# Side-chain replacements in a nanobody against a GNAT family protein

The target is a GNAT family protein from Stenotrophomonas.

Target sequence: MQRSQLQYDNDRLLLGTFDADGILLDQLNVRLDCAHARSAELHWLHTVGCAQQRQLQATLRALCPFLFEQVGLRRVYSMLAPDASAQIVDTLHSIGFKQEGVLRDHHLDEAGWQDRQLYALTAPAWLQRQSAEN

Starting nanobody, numbered sequentially along the chain: QVQLQESGGGLVQAGGSLRLSCAASGSTSGIILMGWYRQAPGKQRELLASILRNGNANYADSVKDRFTISRDNAKNTVYLQINSLKPEDTAVYYCNSYRLTSGGEFEQYWGQGTQVTVSS

This is the structural model for those sequences.
């Protein structure tokens, strides 16, 4: 059985997903931008290799209605480094995120400077997908 | 468990103002979002405004120039100032809160509602 925990601090929501033994599987930081921007960044703070696509999908499917409908955000985005797991990328696509660009030389890792990919989902696009799924 | 108590509704002339209040009690430490909805007879309940604990507020386009949401975290109370009232604003106004449980679920709580009637 997996559980999620949410902490709220200023502009951040921290979600942790745990297995039945209490081991952290995944950690997601939702950073709210300034109020007039009506947007937030998703940043995955998870340990390498733990997350499964269905688990990540369930997290975003619970989170997106809250962010778009109740908090009233216009867009949610993520900047993925090369070491981001394929499960995260596949999950973003399955929820409806689309790539909007590439941030050149934006992430330093063991192989040097790497690009980051910008993915985003807007409120209109999310609402359109919810109607199609009904 | 969270209990929500609304107050401040009533009968008011068109062009007038009201200030609605909603006090939260119970397990309030997990409340992350509070808001106001309304429902007129024969219509769906609609979100008017919501506010995060840090003061970040959202408004429906139809009311953003006339309504103001605010909160007093010390009192666990949220307010809705409703100005320039029109007969179309006549509805039952509901307070709502979202609480995150220790198990990671969002729990939604509603007040009983307070009637706002705007006469022409």
């Amino acid at each position: 059985m997996q559980r999620s925990q949410l902490q709220y601090d200023n502009d951040r929501l921290l979600l942790g997903t745990f297995d039945a033994d209490g081991i952290l599987l995944d950690q997601l930081n939702v950073r709210l931008d300034c109020a007039h921007a009506r947007s937030a960044e998703l940043h995955w703070l998870h340990t390498v290799g733990c997350a499964q696509q269905r688990q990540l999908q369930a997290t975003l499917r619970a989170l997106c209605p809250f962010l778009f409908e109740q908090v009233g955000l216009r867009r949610v985005y993520s900047m993925l480094a090369p070491d981001a797991s394929a499960q995260i990328v596949d999950t973003l696509h399955s929820i409806g995120f689309k790539q909007e660009g590439v941030l050149r030389d934006h992430h330093l890792d063991e192989a040097g400077w790497q690009d980051r990919q910008l993915y985003a989902l807007t409120a209109p696009a999310w609402l359109q997908r919810q109607s199609a799924e009904n | 468990q969270v209990q929500l108590q609304e107050s401040g509704g009533g009968l008011v002339q068109a062009g007038g103002s009201l200030r609605l209040s909603c006090a939260a009690s119970g397990s309030t430490s997990g409340i992350i979002l509070m808001g106001w909805y309304r429902q007129a007879p024969g219509k769906q309940r609609e979100l008017l405004a919501s506010i995060l604990r840090n003061g970040n507020a959202n408004y429906a386009d139809s009311v953003k120039d006339r309504f103001t949401i605010s909160r007093d975290n010390a009192k666990n109370t949220v307010y809705l100032q409703i100005n320039s009232l029109k007969p179309e604003d006549t509805a039952v106004y509901y307070c709502n809160s979202y609480r995150l449980t220790s198990g990671g679920e969002f729990e939604q709580y509603w007040g009983q509602g307070t009637q706002v009637t705007v006469s022409s």

All structures and binding effects described here are computed, not measured.

## N to V at position 54

Can valine stand in for this CDR2 asparagine? The calculation disfavors it, so the starting design remains the current lead. The binder's N54 hydrogen bonds to the target's Y8, D11 and N10 backbone. Valine's side chain cannot make such bonds, which may be why no reliable pose emerges.

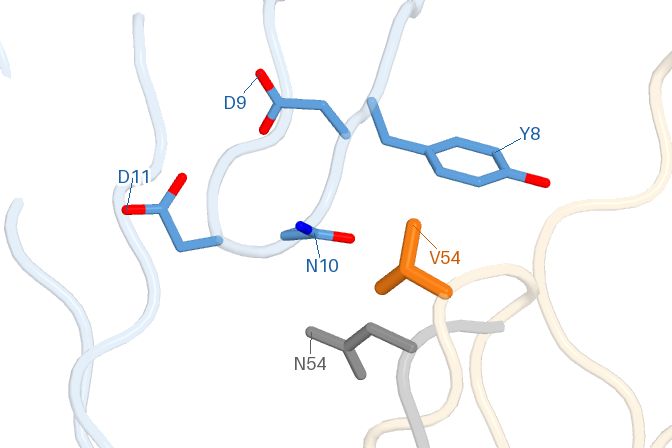
N to V at position 54 beside target Y8, N10 and D11, with the old side chain gray, the new one orange and target residues blue. These views use one predicted model apiece and draw its polar contacts as dashes; the discussion ignores those that don't recur across predictions.

## L to Y at position 100

What does a larger, aromatic residue do in CDR3? It is favored and becomes the current lead. Leucine packed only against the target's L6, whereas tyrosine covers S4, Q5, L6 and L15, probably filling this strand surface better. The backbone hydrogen bond to target S4 also passes from the binder's G104 to its S102.

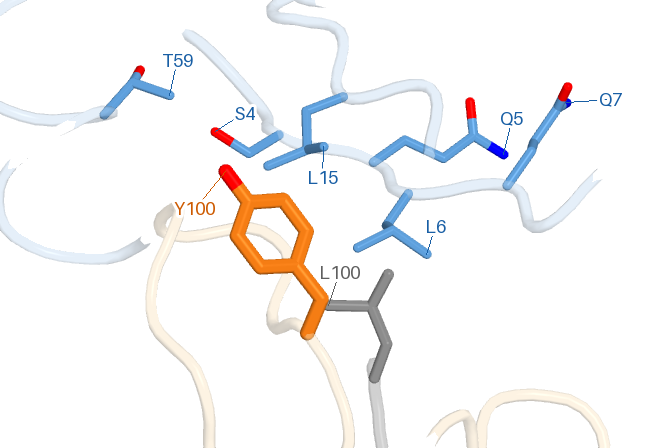
L to Y at position 100, near target S4, Q5, L6 and L15.

## I to A at position 32

How does a smaller side chain fare in CDR1? The calculation strongly disfavors it, and the replacement is dropped. Isoleucine rests against the target's L6, Y8 and F66. Alanine probably leaves this hydrophobic patch underfilled, though there is no trustworthy pose to inspect.

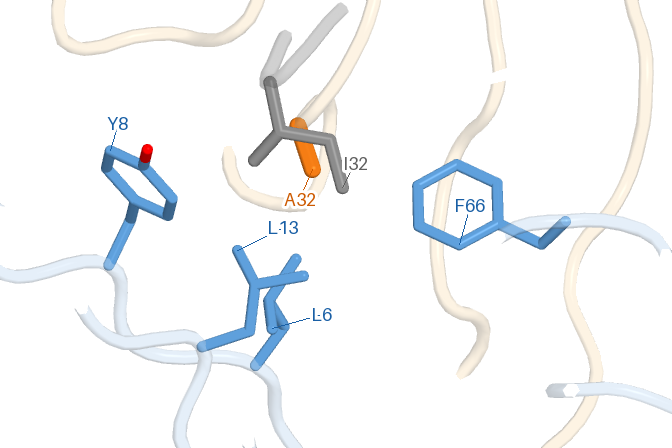
I to A at position 32, near target L6, Y8 and F66.

## T to L at position 101

What if this CDR3 threonine becomes leucine? The step is strongly disfavored, and threonine stays. It only grazes the target's S4, and the variant cannot be placed with confidence, so the contacts do not explain the result.

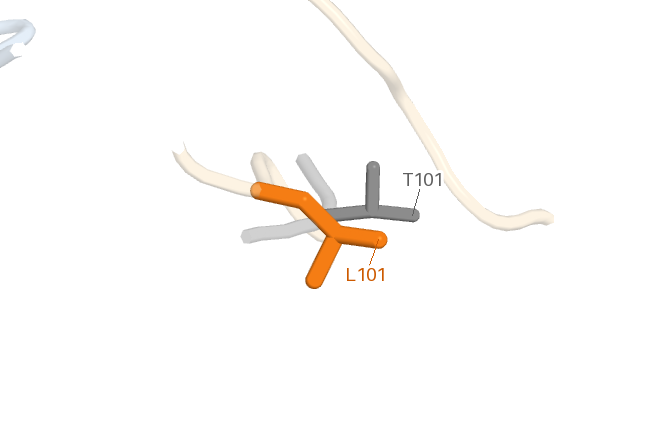
T to L at position 101, with no target residue close enough to draw.

## F to L at position 106

Can leucine do the work of this CDR3 ring? The calculation disfavors the swap, leaving the current lead unchanged. Phenylalanine bridges the target's strand residue L6 and helix residues A62, L63 and F66. Leucine keeps only F66, suggesting that reach matters as well as hydrophobicity.

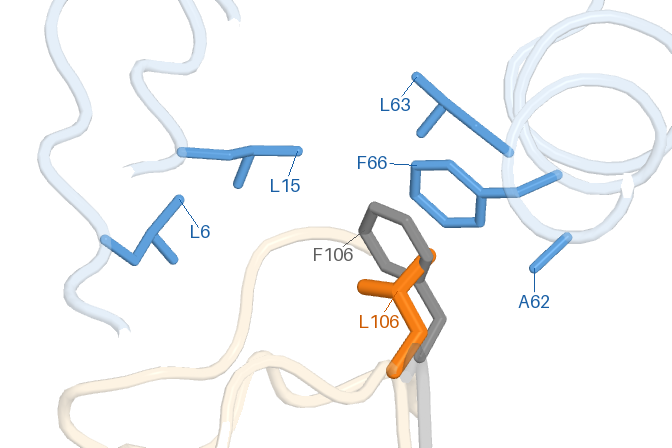
F to L at position 106, near target L6, A62, L63 and F66.

## S to F at position 50

What happens when this CDR2 serine becomes phenylalanine? It is strongly disfavored and set aside. Serine hydrogen bonds to the backbone of target Q70. The ring removes that hydroxyl and may crowd the site, but the model finds no dependable binding arrangement.

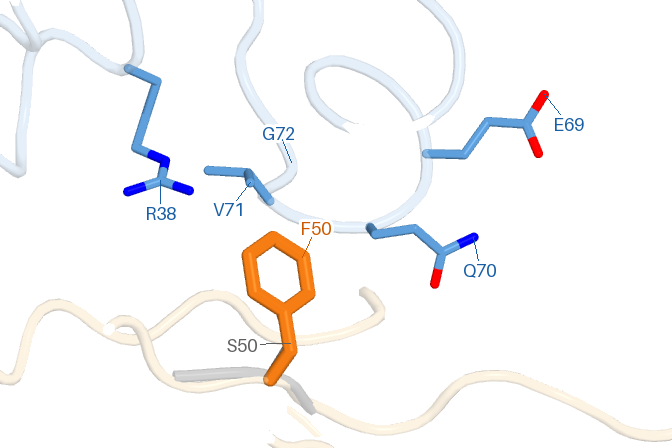
S to F at position 50, laid onto the earlier design's pose near target Q70, V71 and G72.

## Y to N at position 100

Would a polar amide serve in place of tyrosine? The calculation strongly disfavors it, so the binder keeps Y100. The variant's placement is uncertain, but asparagine is probably too small and polar to replace a ring lying across the target's S4, Q5, L6 and L15.

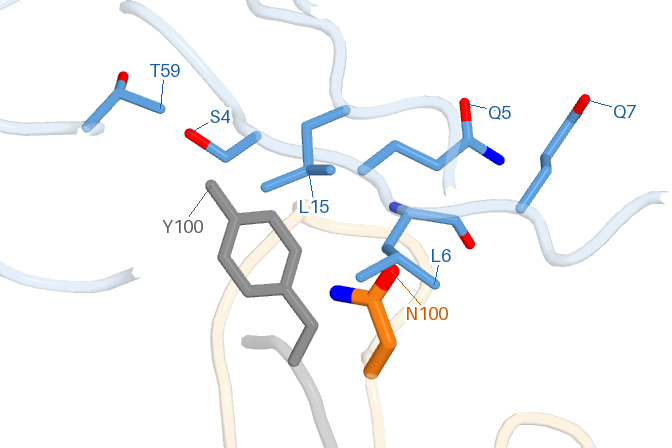
Y to N at position 100, laid onto the earlier design's pose near target S4, Q5, L6 and L15.

## S to D at position 102

How does a negative charge fare in CDR3? Aspartate is favored and joins the current lead. Both residues make the same backbone hydrogen bond with target S4. Elsewhere, the binder's N54 gains packing against target N10, while its F106 loses target L6. These shifts offer no clear reason for the gain.

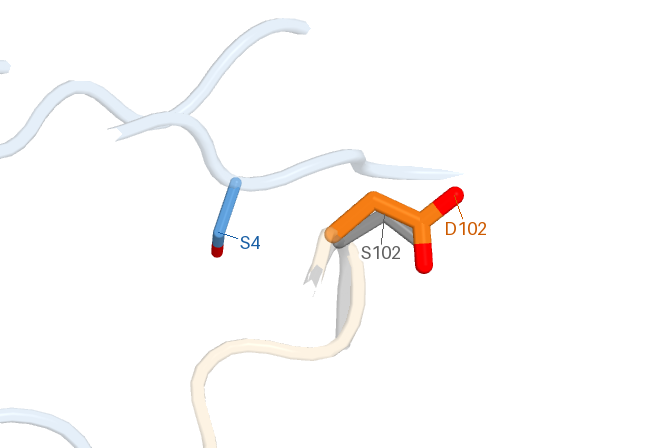
S to D at position 102, beside target S4.

## N to F at position 58

What does a ring do at this CDR2 site? The calculation strongly disfavors it, and asparagine is retained. Asparagine packed against the target's V71 and G72, while phenylalanine meets R38, V71 and L73. The binder's N56 loses its contacts with target A35 and R38, and its N54 loses a backbone bond to target Y8, so the ring may displace the loop.

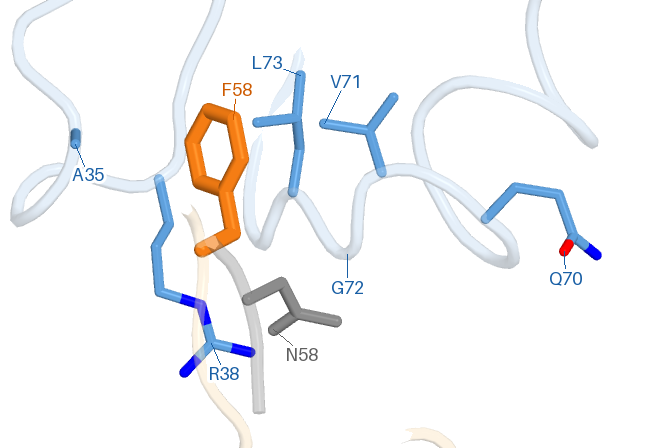
N to F at position 58, near target R38, V71, G72 and L73.

## S to Y at position 50

How does tyrosine compare with serine here? It is strongly disfavored, and serine stays. No convincing pose is found. Tyrosine has a hydroxyl, but holds it much farther out than the one that bonds to the target's Q70 backbone. Together with the phenylalanine result, this suggests there is little room.

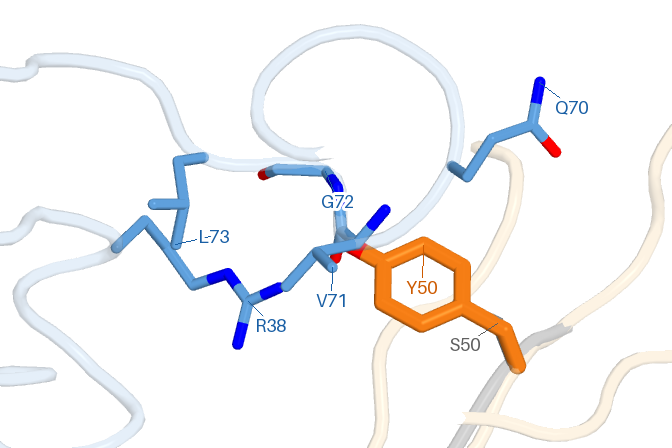
S to Y at position 50, laid onto the earlier design's pose near target R38, Q70 and V71.

## Y to L at position 98

Can leucine replace this CDR3 tyrosine? The calculation disfavors the replacement, so it is not kept. Tyrosine packs against the target's F66 and Q70 and hydrogen bonds to Q70, while leucine retains only F66. The binder's I32 and L33 also lose hold of that target ring, and new contacts elsewhere apparently do not compensate.

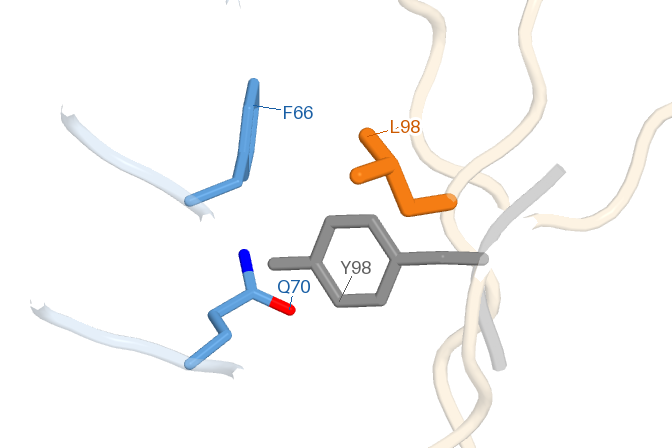
Y to L at position 98, beside target F66 and Q70.

## N to R at position 56

What does a long, positive side chain do in CDR2? Arginine is favored, and this design becomes the current lead. Asparagine touched the target's A35 and hydrogen bonded to R38. Arginine keeps A35, adds L32 and bonds to the D33 backbone, so its reach may be what helps. The binder's N58 also gains a bond to the target's Q70 backbone, although its A57 loses one to target R38.

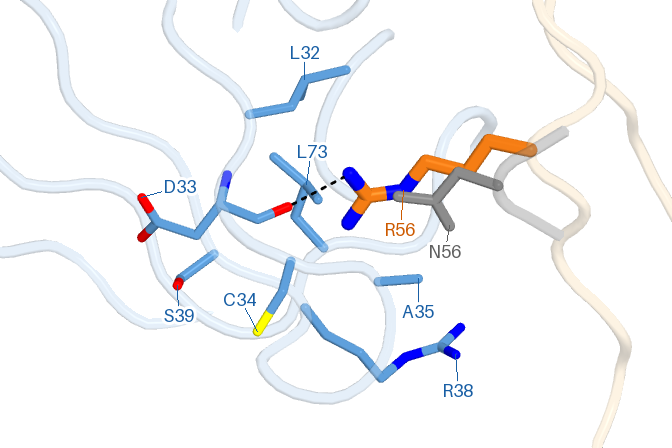
N to R at position 56, near target L32, D33, A35 and R38.

## D to S at position 102

What follows from restoring serine? The calculation is essentially indifferent, so aspartate remains. In the current lead, D102 forms a salt bridge with target R3. Serine gives that up but keeps the backbone bond with target S4, suggesting that the bridge adds little to predicted binding here.

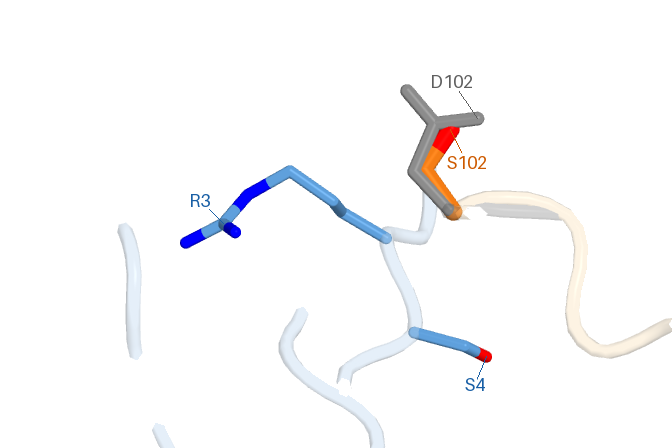
D to S at position 102, beside target R3 and S4.

## I to A at position 32

How does alanine fare with the binder's D102 and R56 present? It is disfavored by the calculation, less severely than before, and isoleucine stays. Alanine still touches the target's F66 and makes a backbone bond to Y8, but loses L6. The binder's N54 also loses its side-chain contacts with target Y8. Again, hydrophobic bulk seems useful here.

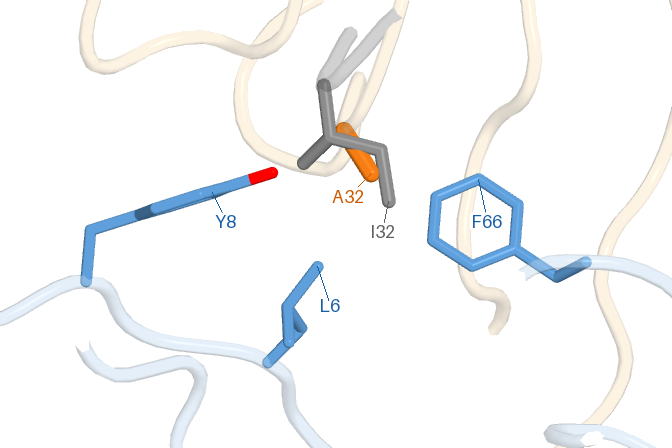
I to A at position 32, near target L6, Y8 and F66.

## Y to S at position 100

Can serine's hydroxyl substitute for tyrosine? The step is strongly disfavored and discarded. As with asparagine, the model cannot settle on a pose. Tyrosine's value probably lies in its broad coverage of the target's S4, Q5, L6 and L15, which a hydroxyl alone cannot supply.

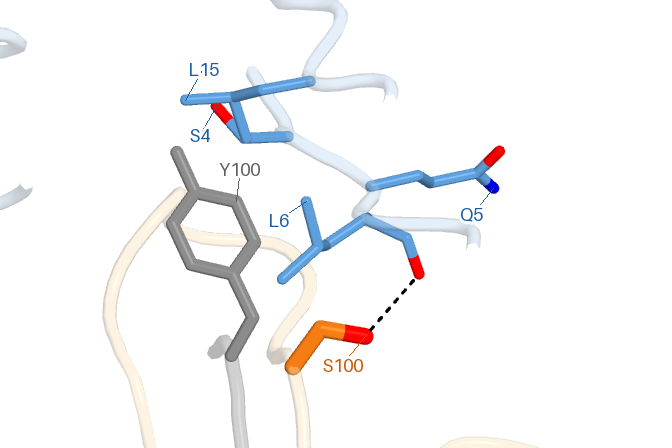
Y to S at position 100, near target S4, Q5, L6 and L15.

## L to V at position 33

What does shortening this CDR1 residue do? The calculation disfavors valine, so leucine is kept. Leucine spans the target's F66, Q70 and V71, while valine reaches only F66. A new salt bridge between binder R56 and target D11 apparently cannot offset that loss and two lost CDR2 hydrogen bonds.

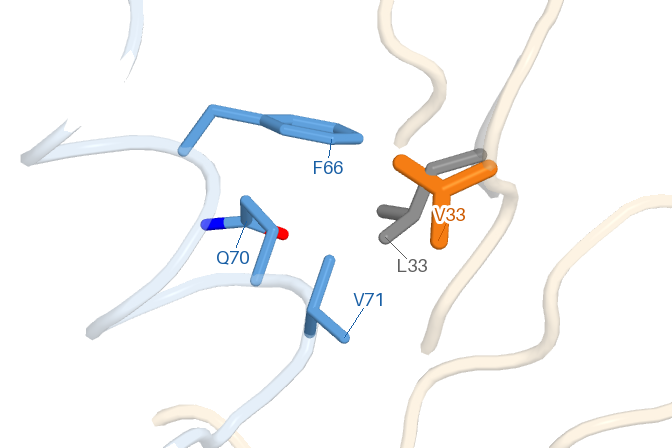
L to V at position 33, near target F66, Q70 and V71.

## D to K at position 102

What if the charge is reversed? Lysine is strongly disfavored, and the current lead stands. The links to the target's R3 and S4 give way to packing and backbone bonding with F18, and the binder's Y100 loses target S4. Since neutral serine is tolerated, lysine's length or repulsion from target R3 may be shifting the loop.

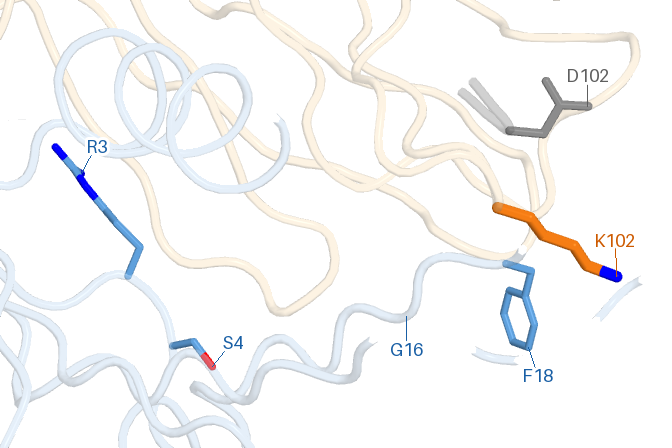
D to K at position 102, near target R3, S4 and F18.

## L to D at position 33

How does aspartate compare with leucine here? The calculation disfavors it, and leucine stays. Aspartate still packs against the target's F66 and Q70 and adds a hydrogen bond to Q70, but misses V71. The binder's Y98 loses its own bond to target Q70. Burying a charge on this largely hydrophobic surface is probably costly.

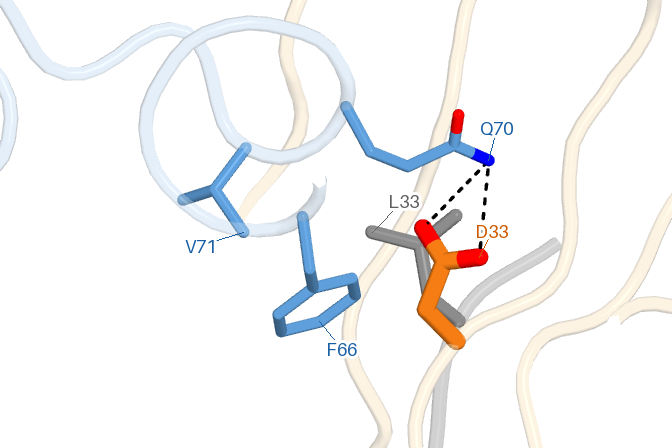
L to D at position 33, near target F66, Q70 and V71.

## The resulting design and the target's preferences

The best design carries L to Y at position 100, S to D at position 102 and N to R at position 56. The calculation strongly favors it over the start, with moderate confidence in its interface.

Final sequence: QVQLQESGGGLVQAGGSLRLSCAASGSTSGIILMGWYRQAPGKQRELLASILRNGRANYADSVKDRFTISRDNAKNTVYLQINSLKPEDTAVYYCNSYRYTDGGEFEQYWGQGTQVTVSS

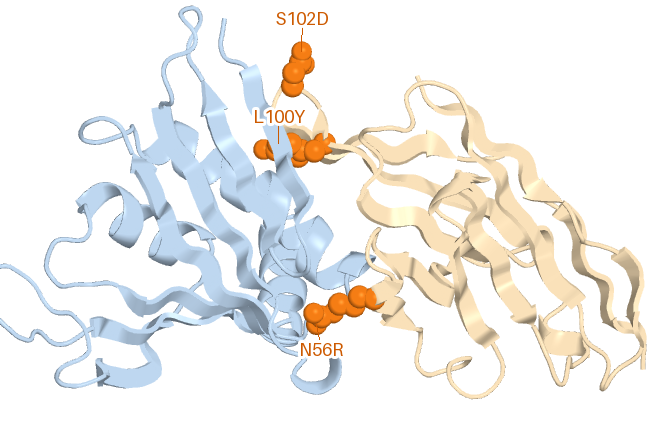
The whole final complex, with the target pale blue, the binder pale orange and side chains that differ from the start as orange spheres.

The predictions favor broad hydrophobic coverage of the target's L6, L15 and F66, supplied by aromatic residues at binder positions 98, 100 and 106 and by I32 and L33. Smaller or more polar replacements at these positions are disfavored.

Around that core, they favor polar partners. The binder's Y37, S50, N58 and Y98 hydrogen bond to target Q70, its N54 bonds to the target's Y8, N10 and D11, and its R56 reaches the target's L32 and D33. Position 102 pairs with the target's S4 backbone and accepts aspartate or serine. The predictions argue against rings at binder positions 50 and 58, valine at 54, leucine at 101 and lysine at 102.